# Antibody design against a GntR-type helix-turn-helix protein

The target is an HTH GntR-type domain-containing protein from Actinomycetes, and the sequence used may be just one domain of it.

Target sequence: MDIDIDPDSSTAPFDQLRLQIIEQVRSGQLIAGTKIPTVRALAVEVGLAPNTVAKAYRELGEQGVIETRGKQGTFIASGGDPIRAGAEKAATGYVHELRKLGVSDEEILGFVQSALRGAE

The binder is an antibody Fv, starting from: VH: QVQLVQSGGGVVQPRRSLRLSCAASGFTPHFLFDHWVRQAPGKGLEWVAVIRYRGTKKYYADSVKGRFTVSRDNSKNTLYLQMNSLRAEDTSVYYCARYTLEEDPDTGEDVKSVTWGQGTLVTVSS VL: QPVLTQPPSASGSPGQRVTISCSGSSSNIGSSSVNWYQQLPGTAPKLLIYSNTKRPSGVPDRFSGSKSGTSASLAISGLQSEDEAVYYCAAKESSSIFARVFGGGTKLTVL

The two are predicted to dock like this:
């Protein structure tokens, strides 16, 4: 696991660690079922205090990105891509709201396509 | 608490090589990276190189790229700067510096720390 | 040439307040925090301010830092003769999380 902490960033070190793990999960560098280092081992590897790593792992666990399997260690969770989960929730909400307004499924797709072109 | 003790400087002819050492005395279980910084006589500080603790990433100033190599032996807790193809403009006091994040025991927040070595003079003269 | 621009000198009388400026760009000061170093004559630099405004343990509270946009400032109030030193600002270069850049240094003279 390749983690780079910038002490001069405005982002707190535990957040830098957390976000980099999320990005490696999202990009496929860390796949579901991958075993990740212990808090102590990762703290030594990246040069952070153990409490900082523990905070990041706690938040990742609460977000469903990682899971503890007791004495076997800590692993990337099978539904551990929070960007994917958040995107699915947003898409479901969008479809639901537009159907309530009477928008057709074809128009629902069209509005997304127009928004993507505008966001470029 | 940690001291960086430097060695390896001296007078050398142009196009020759030197290796600088920076040994940490004391225990530093957690640090992010080490730098080399130089200061020409009567001039300001110039960043030279950086290496991550694990030695996986290294960056160099353009003025030394291809000539200088930073490295680290973690078993000896020692940072090195191999300086090849030395030029007169490399004449400087060379400092090593270590960046750490430590936890404030009262607040639990990360505190930045930078420890500097005492400096080593390198003179490149014909 | 130093990447960050500082005035080459500054002066003040004991008890006065002096400020030292540091100008950079969006690629360094504009995107990262600023550190300040004090270098007493004949010694290695010492960290004086980190994260724009924070003082390490042992640094008196008469030293203060600030950052606005692409510029940073070091203020020294209650100036003392022991403050006579060269002061450097430093920041990271945005093309690398490891590379650092320094100002040219400001020689402070206490009159």
């Amino acid at each position: 696991m390749d983690i780079d902490i910038d002490p001069d960033s405005s982002t707190a070190p535990f957040d830098q660690l957390r976000l980099q793990i999320i990005e490696q999960v999202r990009s496929g560098q860390l796949i579901a079922g991958t075993k990740i280092p212990t808090v102590r081992a990762l703290a030594v590897e990246v040069g952070l205090a153990p409490n900082t790593v523990a905070k990041a792992y706690r938040e990742l666990g609460e977000q469903g990105v990682i899971e503890t399997r007791g004495k076997q260690g800590t692993f990337i969770a099978s539904g551990g891509d929070p960007i994917r989960a958040g995107a699915e929730k947003a898409a479901t909400g969008y479809v639901h709201e537009l159907r309530k307004l009477g928008v057709s499924d074809e128009e629902i797709l069209g509005f997304v396509q127009s928004a993507l072109r505008g966001a470029e | 608490q940690v001291q960086l003790v430097q060695s390896g400087g001296g007078v050398v002819q142009p196009r020759r090589s030197l290796r600088l050492s920076c040994a940490a005395s004391g225990f530093t279980p957690h640090f992010l990276f080490d730098h080399w910084v130089r200061q020409a006589p009567g001039k300001g500080l110039e960043w030279v190189a950086v290496i991550r603790y694990r030695g996986t990433k290294k960056y160099y100033a353009d003025s030394v790229k291809g000539r200088f190599t930073v490295s680290r032996d973690n078993s000896k807790n020692t940072l090195y700067l191999q300086m090849n193809s030395l030029r007169a403009e490399d004449t400087s006091v060379y400092y090593c510096a270590r960046y750490t994040l430590e936890e404030d025991p009262d607040t639990g927040e990360d505190v930045k720390s930078v420890t500097w070595g005492q400096g080593t003079l390198v003179t490149v003269s014909s | 040439q130093p990447v960050l621009t500082q005035p080459p000198s500054a002066s003040g009388s004991p008890g006065q307040r002096v400020t030292i400026s540091c100008s950079g760009s969006s690629s360094n000061i504009g995107s990262s925090s600023v550190n300040w170093y004090q270098q007493l004559p004949g010694t290695a630099p010492k960290l004086l301010i980190y994260s724009n405004t924070k003082r390490p343990s042992g640094v008196p509270d008469r030293f203060s830092g600030s950052k606005s946009g692409t510029s940073a400032s070091l203020a020294i109030s209650g100036l003392q003769s022991e403050d006579e030193a060269v002061y450097y600002c430093a920041a990271k270069e945005s093309s690398s999380i490891f590379a650092r850049v320094f100002g040219g240094g400001t020689k402070l003279t206490v009159l």

The site has two parts. One is an aspartate-rich loop, D2 to S10, with helical P13 just beyond it. The other runs from V44 to K55, passing from one helix through a short turn at G47 into the next.

Binder residues carry H: for the heavy chain or L: for the light chain, and target residues have no prefix. Numbering is sequential along each chain. Structures and changes in binding alike come from a computer model, and none is measured. Each design is built on, and compared with, the best so far, called the working design.

## Around D8, D4 and P13

The first design makes the replacement L:S33N in CDR-L1, where serine rests against D8 and hydrogen-bonds to its backbone. Computed binding stays about level, and the starting design is retained. Asparagine preserves the backbone-to-backbone bond and the packing with D8, while the other hydrogen bond moves to the S9 backbone. This looks like an even trade.

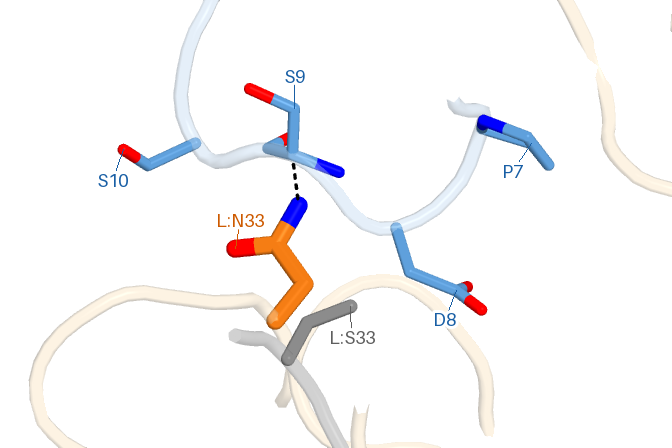
L:S33N beside P7, D8, S9 and S10, with the old side chain in gray, the new one in orange and target residues in blue. The close-ups each come from a single predicted structure, whose polar contacts are dashed; the text goes by what most predictions agree on, which may be fewer bonds.

In H:D110W/L:F98E, the CDR-H3 aspartate being replaced touches P13 and hydrogen-bonds to T52, and the CDR-L3 phenylalanine lies against D4. The design ranks worse and is dropped. Tryptophan covers A12, P13 and T52 but lacks the hydrogen bond, and glutamate puts a negative charge beside D4. The salt bridges from H:R52 to D2 and from L:R100 to D6 also disappear. Charge repulsion is a plausible cause, though either replacement could be responsible.

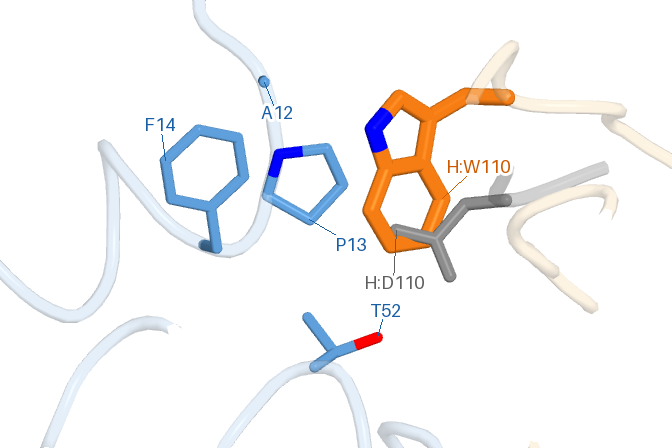
H:D110W with target residues A12, P13, F14 and T52.

H:K112L/L:S33N revisits the serine at D8 and also changes a CDR-H3 lysine that sits against P7 and forms a salt bridge with D8. Computed binding goes up, making this the working design. Leucine holds the P7 contact without the salt bridge, and asparagine behaves as before. Since L:S33N alone is neutral, the gain probably comes from H:K112L. The contacts do not show why, although lysine may be costly to shield from water here, and D8 already has a partner in L:R100.

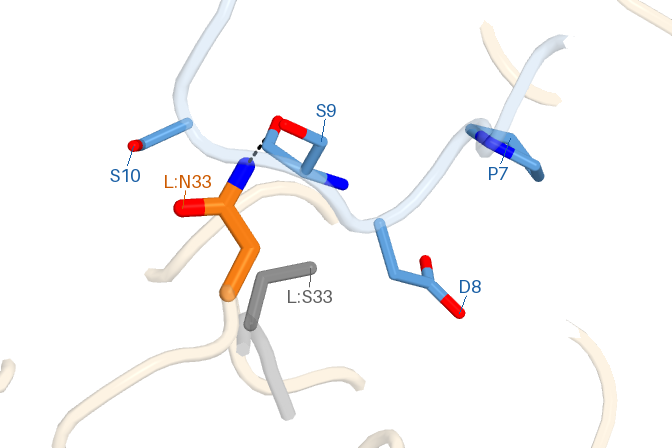
L:S33N next to P7, D8, S9 and S10.

## The G47 turn, D6 and N51

H:H30N/H:F31Y alters neighbors in CDR-H1: a histidine against G47 and P50, and a phenylalanine that only grazes G47. The pair ranks about the same as the working design and is not kept. Asparagine meets V44 and G47, tyrosine stays at the fringe, and L:I97 slips off D4 and D6. This edge seems to tolerate some variation.

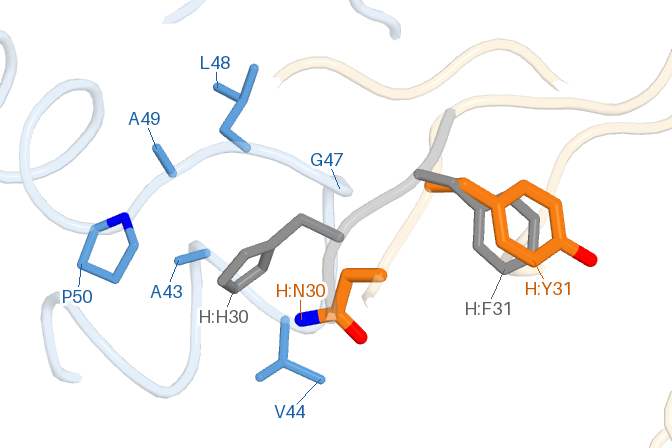
H:H30N/H:F31Y with the target stretch that includes A43, V44, G47, L48, A49 and P50.

L:K92R replaces a CDR-L3 lysine that both leans on D6 and forms a salt bridge with it. This design scores above the working design and takes its place. Arginine retains the salt bridge and adds no contact. Its flat guanidinium group can engage both oxygens of a carboxylate, which may make for a better pairing.

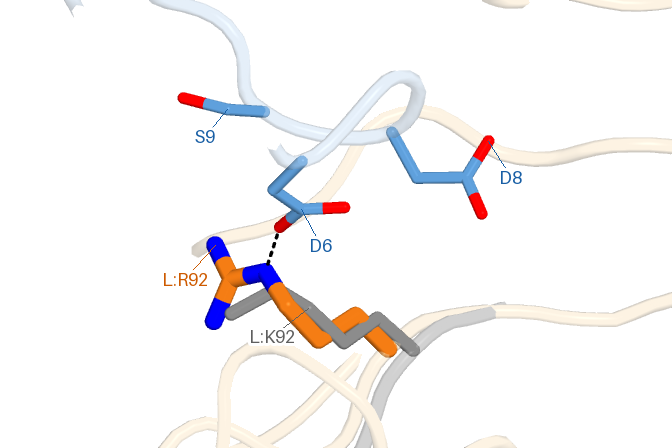
L:K92R near D6, D8 and S9.

Next is H:E103Y/L:S31K. The CDR-H3 glutamate just brushes A49 and N51, and the CDR-L1 serine has no lasting contact with the target. Computed binding goes up, and both replacements are carried forward. Tyrosine settles against N51, lysine finds no steady partner, and H:L112 eases away from P7. The ring's new contact could explain the gain, but so could a more positive overall charge facing an acidic site.

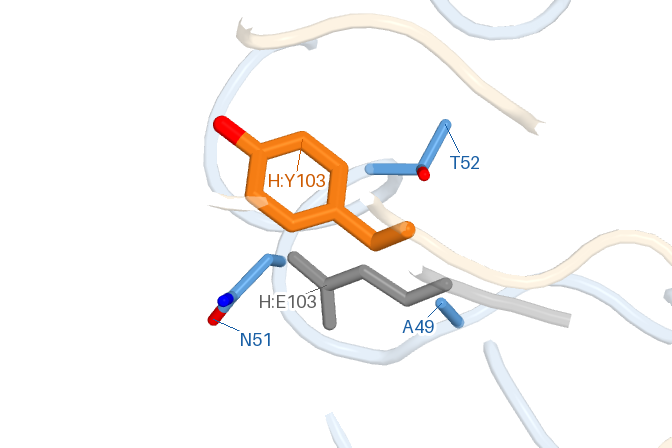
H:E103Y with A49, N51 and T52.

## The loop from D6 to S10

H:L112I/L:S32T changes two residues in marginal contact, the leucine with P7 and D8 and the serine with D8. The design ranks far worse and is discarded. Isoleucine sits against P7 and threonine remains peripheral, while L:F98 loses D4. These shifts hardly explain so large a drop. Both new side chains branch at the beta carbon, which might disturb the shape of their loops.

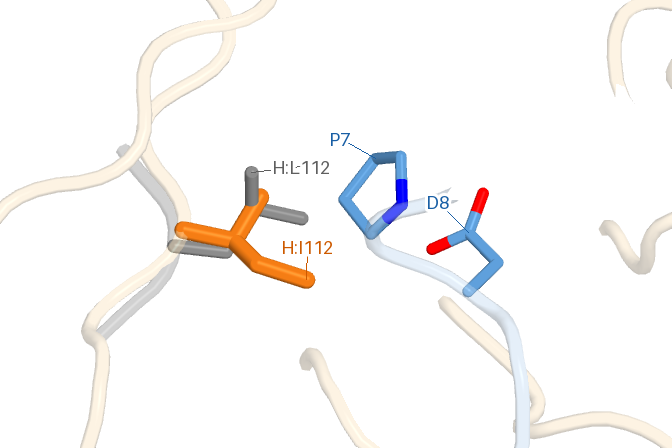
H:L112I beside P7 and D8.

L:R92D puts aspartate in place of the arginine paired with D6. It scores far below the working design, so arginine stays. The model cannot place this variant on the target with confidence, leaving no new contacts to interpret. The likely problem is that a negative charge beside D6 and D8 turns attraction into repulsion.

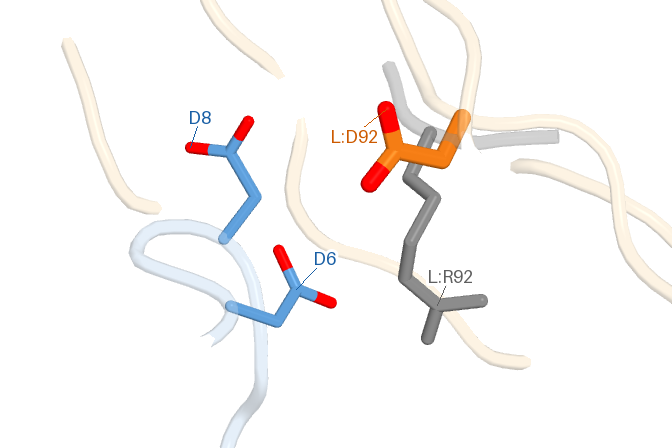
L:R92D near D6 and D8, with the variant overlaid on the earlier design's pose.

L:N33L/L:R92S replaces the asparagine that bonds to the D8 and S9 backbones, along with the same arginine at D6. Computed binding goes down, and neither is kept. Leucine preserves the backbone bond to D8 and lies along D8, S9 and S10, but gives up the bond to S9. Serine offers D6 a neutral hydrogen bond, and L:I97 loses its contacts. A neutral residue costing less than aspartate fits a preference for positive charge at L:92, though the leucine may contribute to the loss.

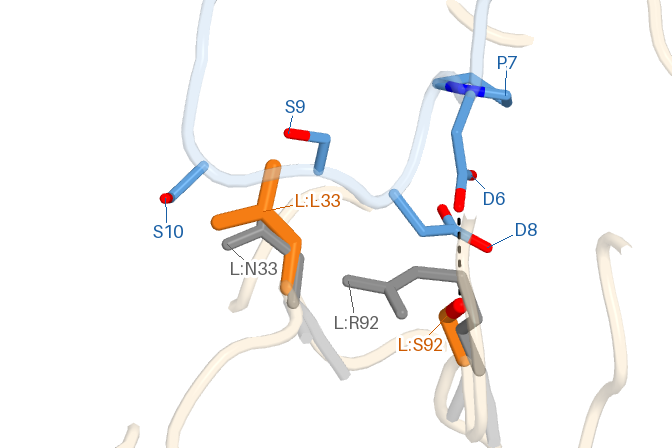
L:N33L/L:R92S along D6, P7, D8, S9 and S10.

## P7 and its surroundings

In H:L32K/L:F98W, the original CDR-H1 leucine spans both parts of the site, touching I5, P7 and G47, and the phenylalanine rests on D4. The design falls far below the working design in score and is set aside. Lysine makes only slight contact with G47, and H:H30 comes away from G47 and L48. Tryptophan reaches D4 and I5. Losing the nonpolar link to I5 and P7 is a likely cause, but this pair cannot separate the two effects.

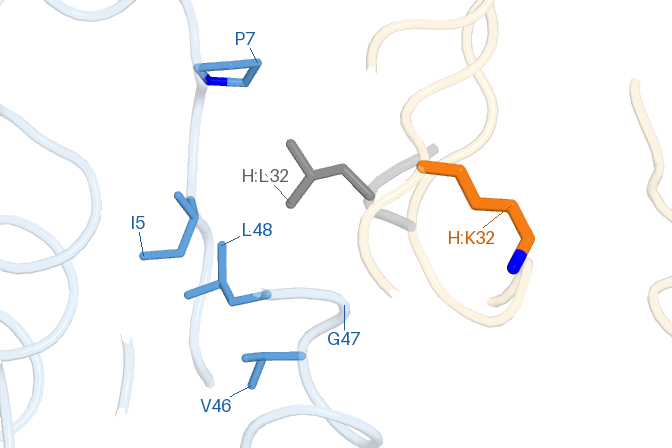
H:L32K among I5, P7, V46, G47 and L48.

H:L32N changes that same leucine alone. Computed binding goes down sharply, and leucine stays. Like lysine, asparagine leaves I5 and P7 and scarcely reaches G47, and H:H30 again loses its hold on the turn. Asparagine is uncharged and close to leucine in size, so the position appears to need hydrophobic character.

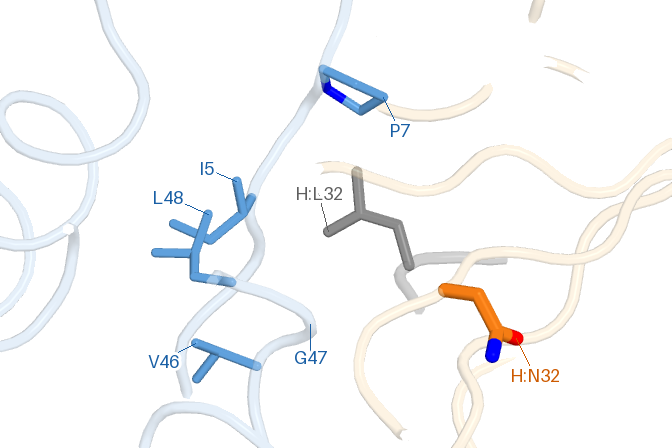
H:L32N with I5, P7, V46, G47 and L48.

L:N33T returns to the asparagine that lies against D8 and bonds to the D8 and S9 backbones. The ranking is essentially unchanged, and asparagine is retained. Threonine bonds to the D8 backbone much as serine does and also touches S10. Every residue tried here makes the backbone-to-backbone bond, which may explain why these small polar side chains are interchangeable.

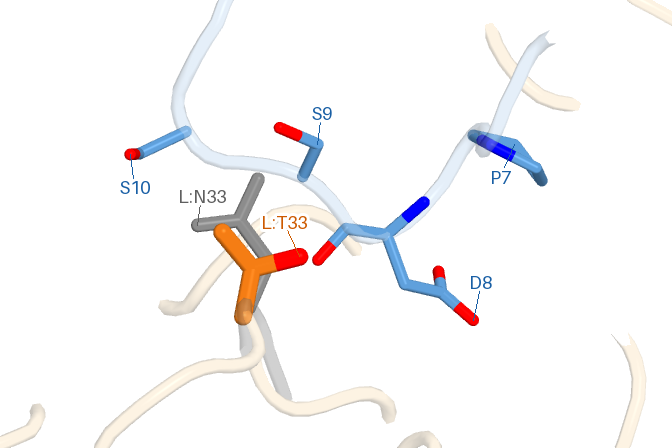
L:N33T alongside P7, D8, S9 and S10.

H:F33I replaces the CDR-H1 phenylalanine that rests on P7. It ranks far worse and is not adopted. Isoleucine touches D6 and P7, and H:Y99 and H:L112 close in on the proline, but H:L32 loses I5 and H:H30 loses L48 and A49. Aromatic rings pair well with proline, so hydrophobicity without the flat ring is probably insufficient here.

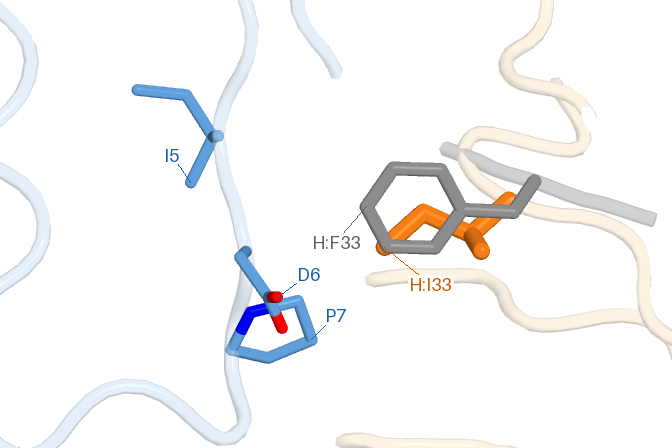
H:F33I near I5, D6 and P7, with the old binder overlaid on the new pose.

## The helix end at E45

H:Y53H/H:R54D changes adjacent CDR-H2 residues. The tyrosine skims V44, and the arginine lies against E45 in a salt bridge. The design scores above the working design and replaces it. Histidine hydrogen-bonds to the E45 backbone and fits against V46 and G47, while aspartate has no stable contact. H:R52 also bonds to the E45 backbone but lets go of D2, and H:L32 loses I5. Backbone carbonyls at a helix end often lack partners, so satisfying one may outweigh the lost salt bridges, though neither replacement is tested alone.

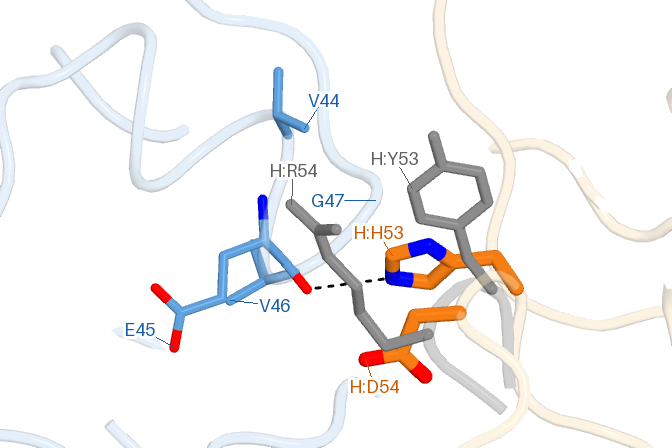
H:Y53H/H:R54D beside V44, E45, V46 and G47.

## What the target favors

The best design overall carries H:Y53H/H:R54D/H:E103Y/H:K112L/L:S31K/L:S33N/L:K92R. It ranks far better than the starting design, and its interface is predicted with confidence.

Final sequence: VH: QVQLVQSGGGVVQPRRSLRLSCAASGFTPHFLFDHWVRQAPGKGLEWVAVIRHDGTKKYYADSVKGRFTVSRDNSKNTLYLQMNSLRAEDTSVYYCARYTLEYDPDTGEDVLSVTWGQGTLVTVSS VL: QPVLTQPPSASGSPGQRVTISCSGSSSNIGKSNVNWYQQLPGTAPKLLIYSNTKRPSGVPDRFSGSKSGTSASLAISGLQSEDEAVYYCAARESSSIFARVFGGGTKLTVL

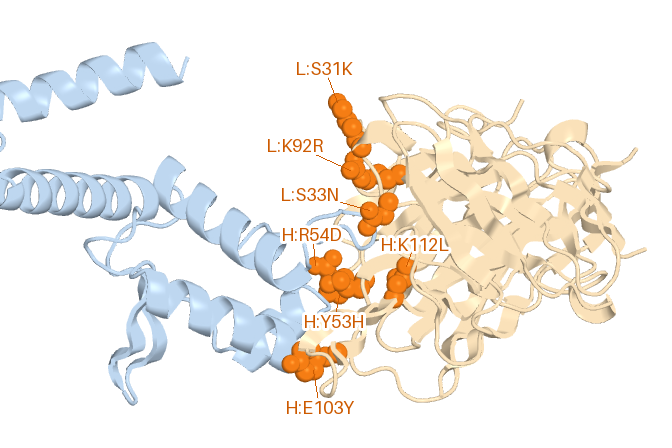
The whole final complex, with the target in pale blue, the binder in pale orange and side chains that differ from the start as orange spheres.

The predictions favor positive charges facing the loop's aspartates, with arginine preferred over lysine at L:92 opposite D6. L:R100 pairs with D6 and D8, H:R52 with D4, and H:K57 with D2 and D4, though these three are never varied. Around P7, the model favors nonpolar side chains of particular shapes: leucine at H:32 and H:112, and an aromatic ring at H:33.

L:33 bonds to D8 through its backbone and accepts serine, asparagine or threonine. In the other part of the site, the better-ranked designs offer hydrogen-bond donors to the E45 backbone and a tyrosine to N51, and they keep H:D110 bonded to T52. Each of these is supported only by paired replacements.

The predictions argue against acidic residues facing D6 and probably D4, polar residues at H:32, and trading the H:33 ring for isoleucine. Beta-branched residues at H:112 and L:32 together also fare poorly. Not every salt bridge needs preserving, since computed binding goes up in designs that give up those at H:112 and H:54.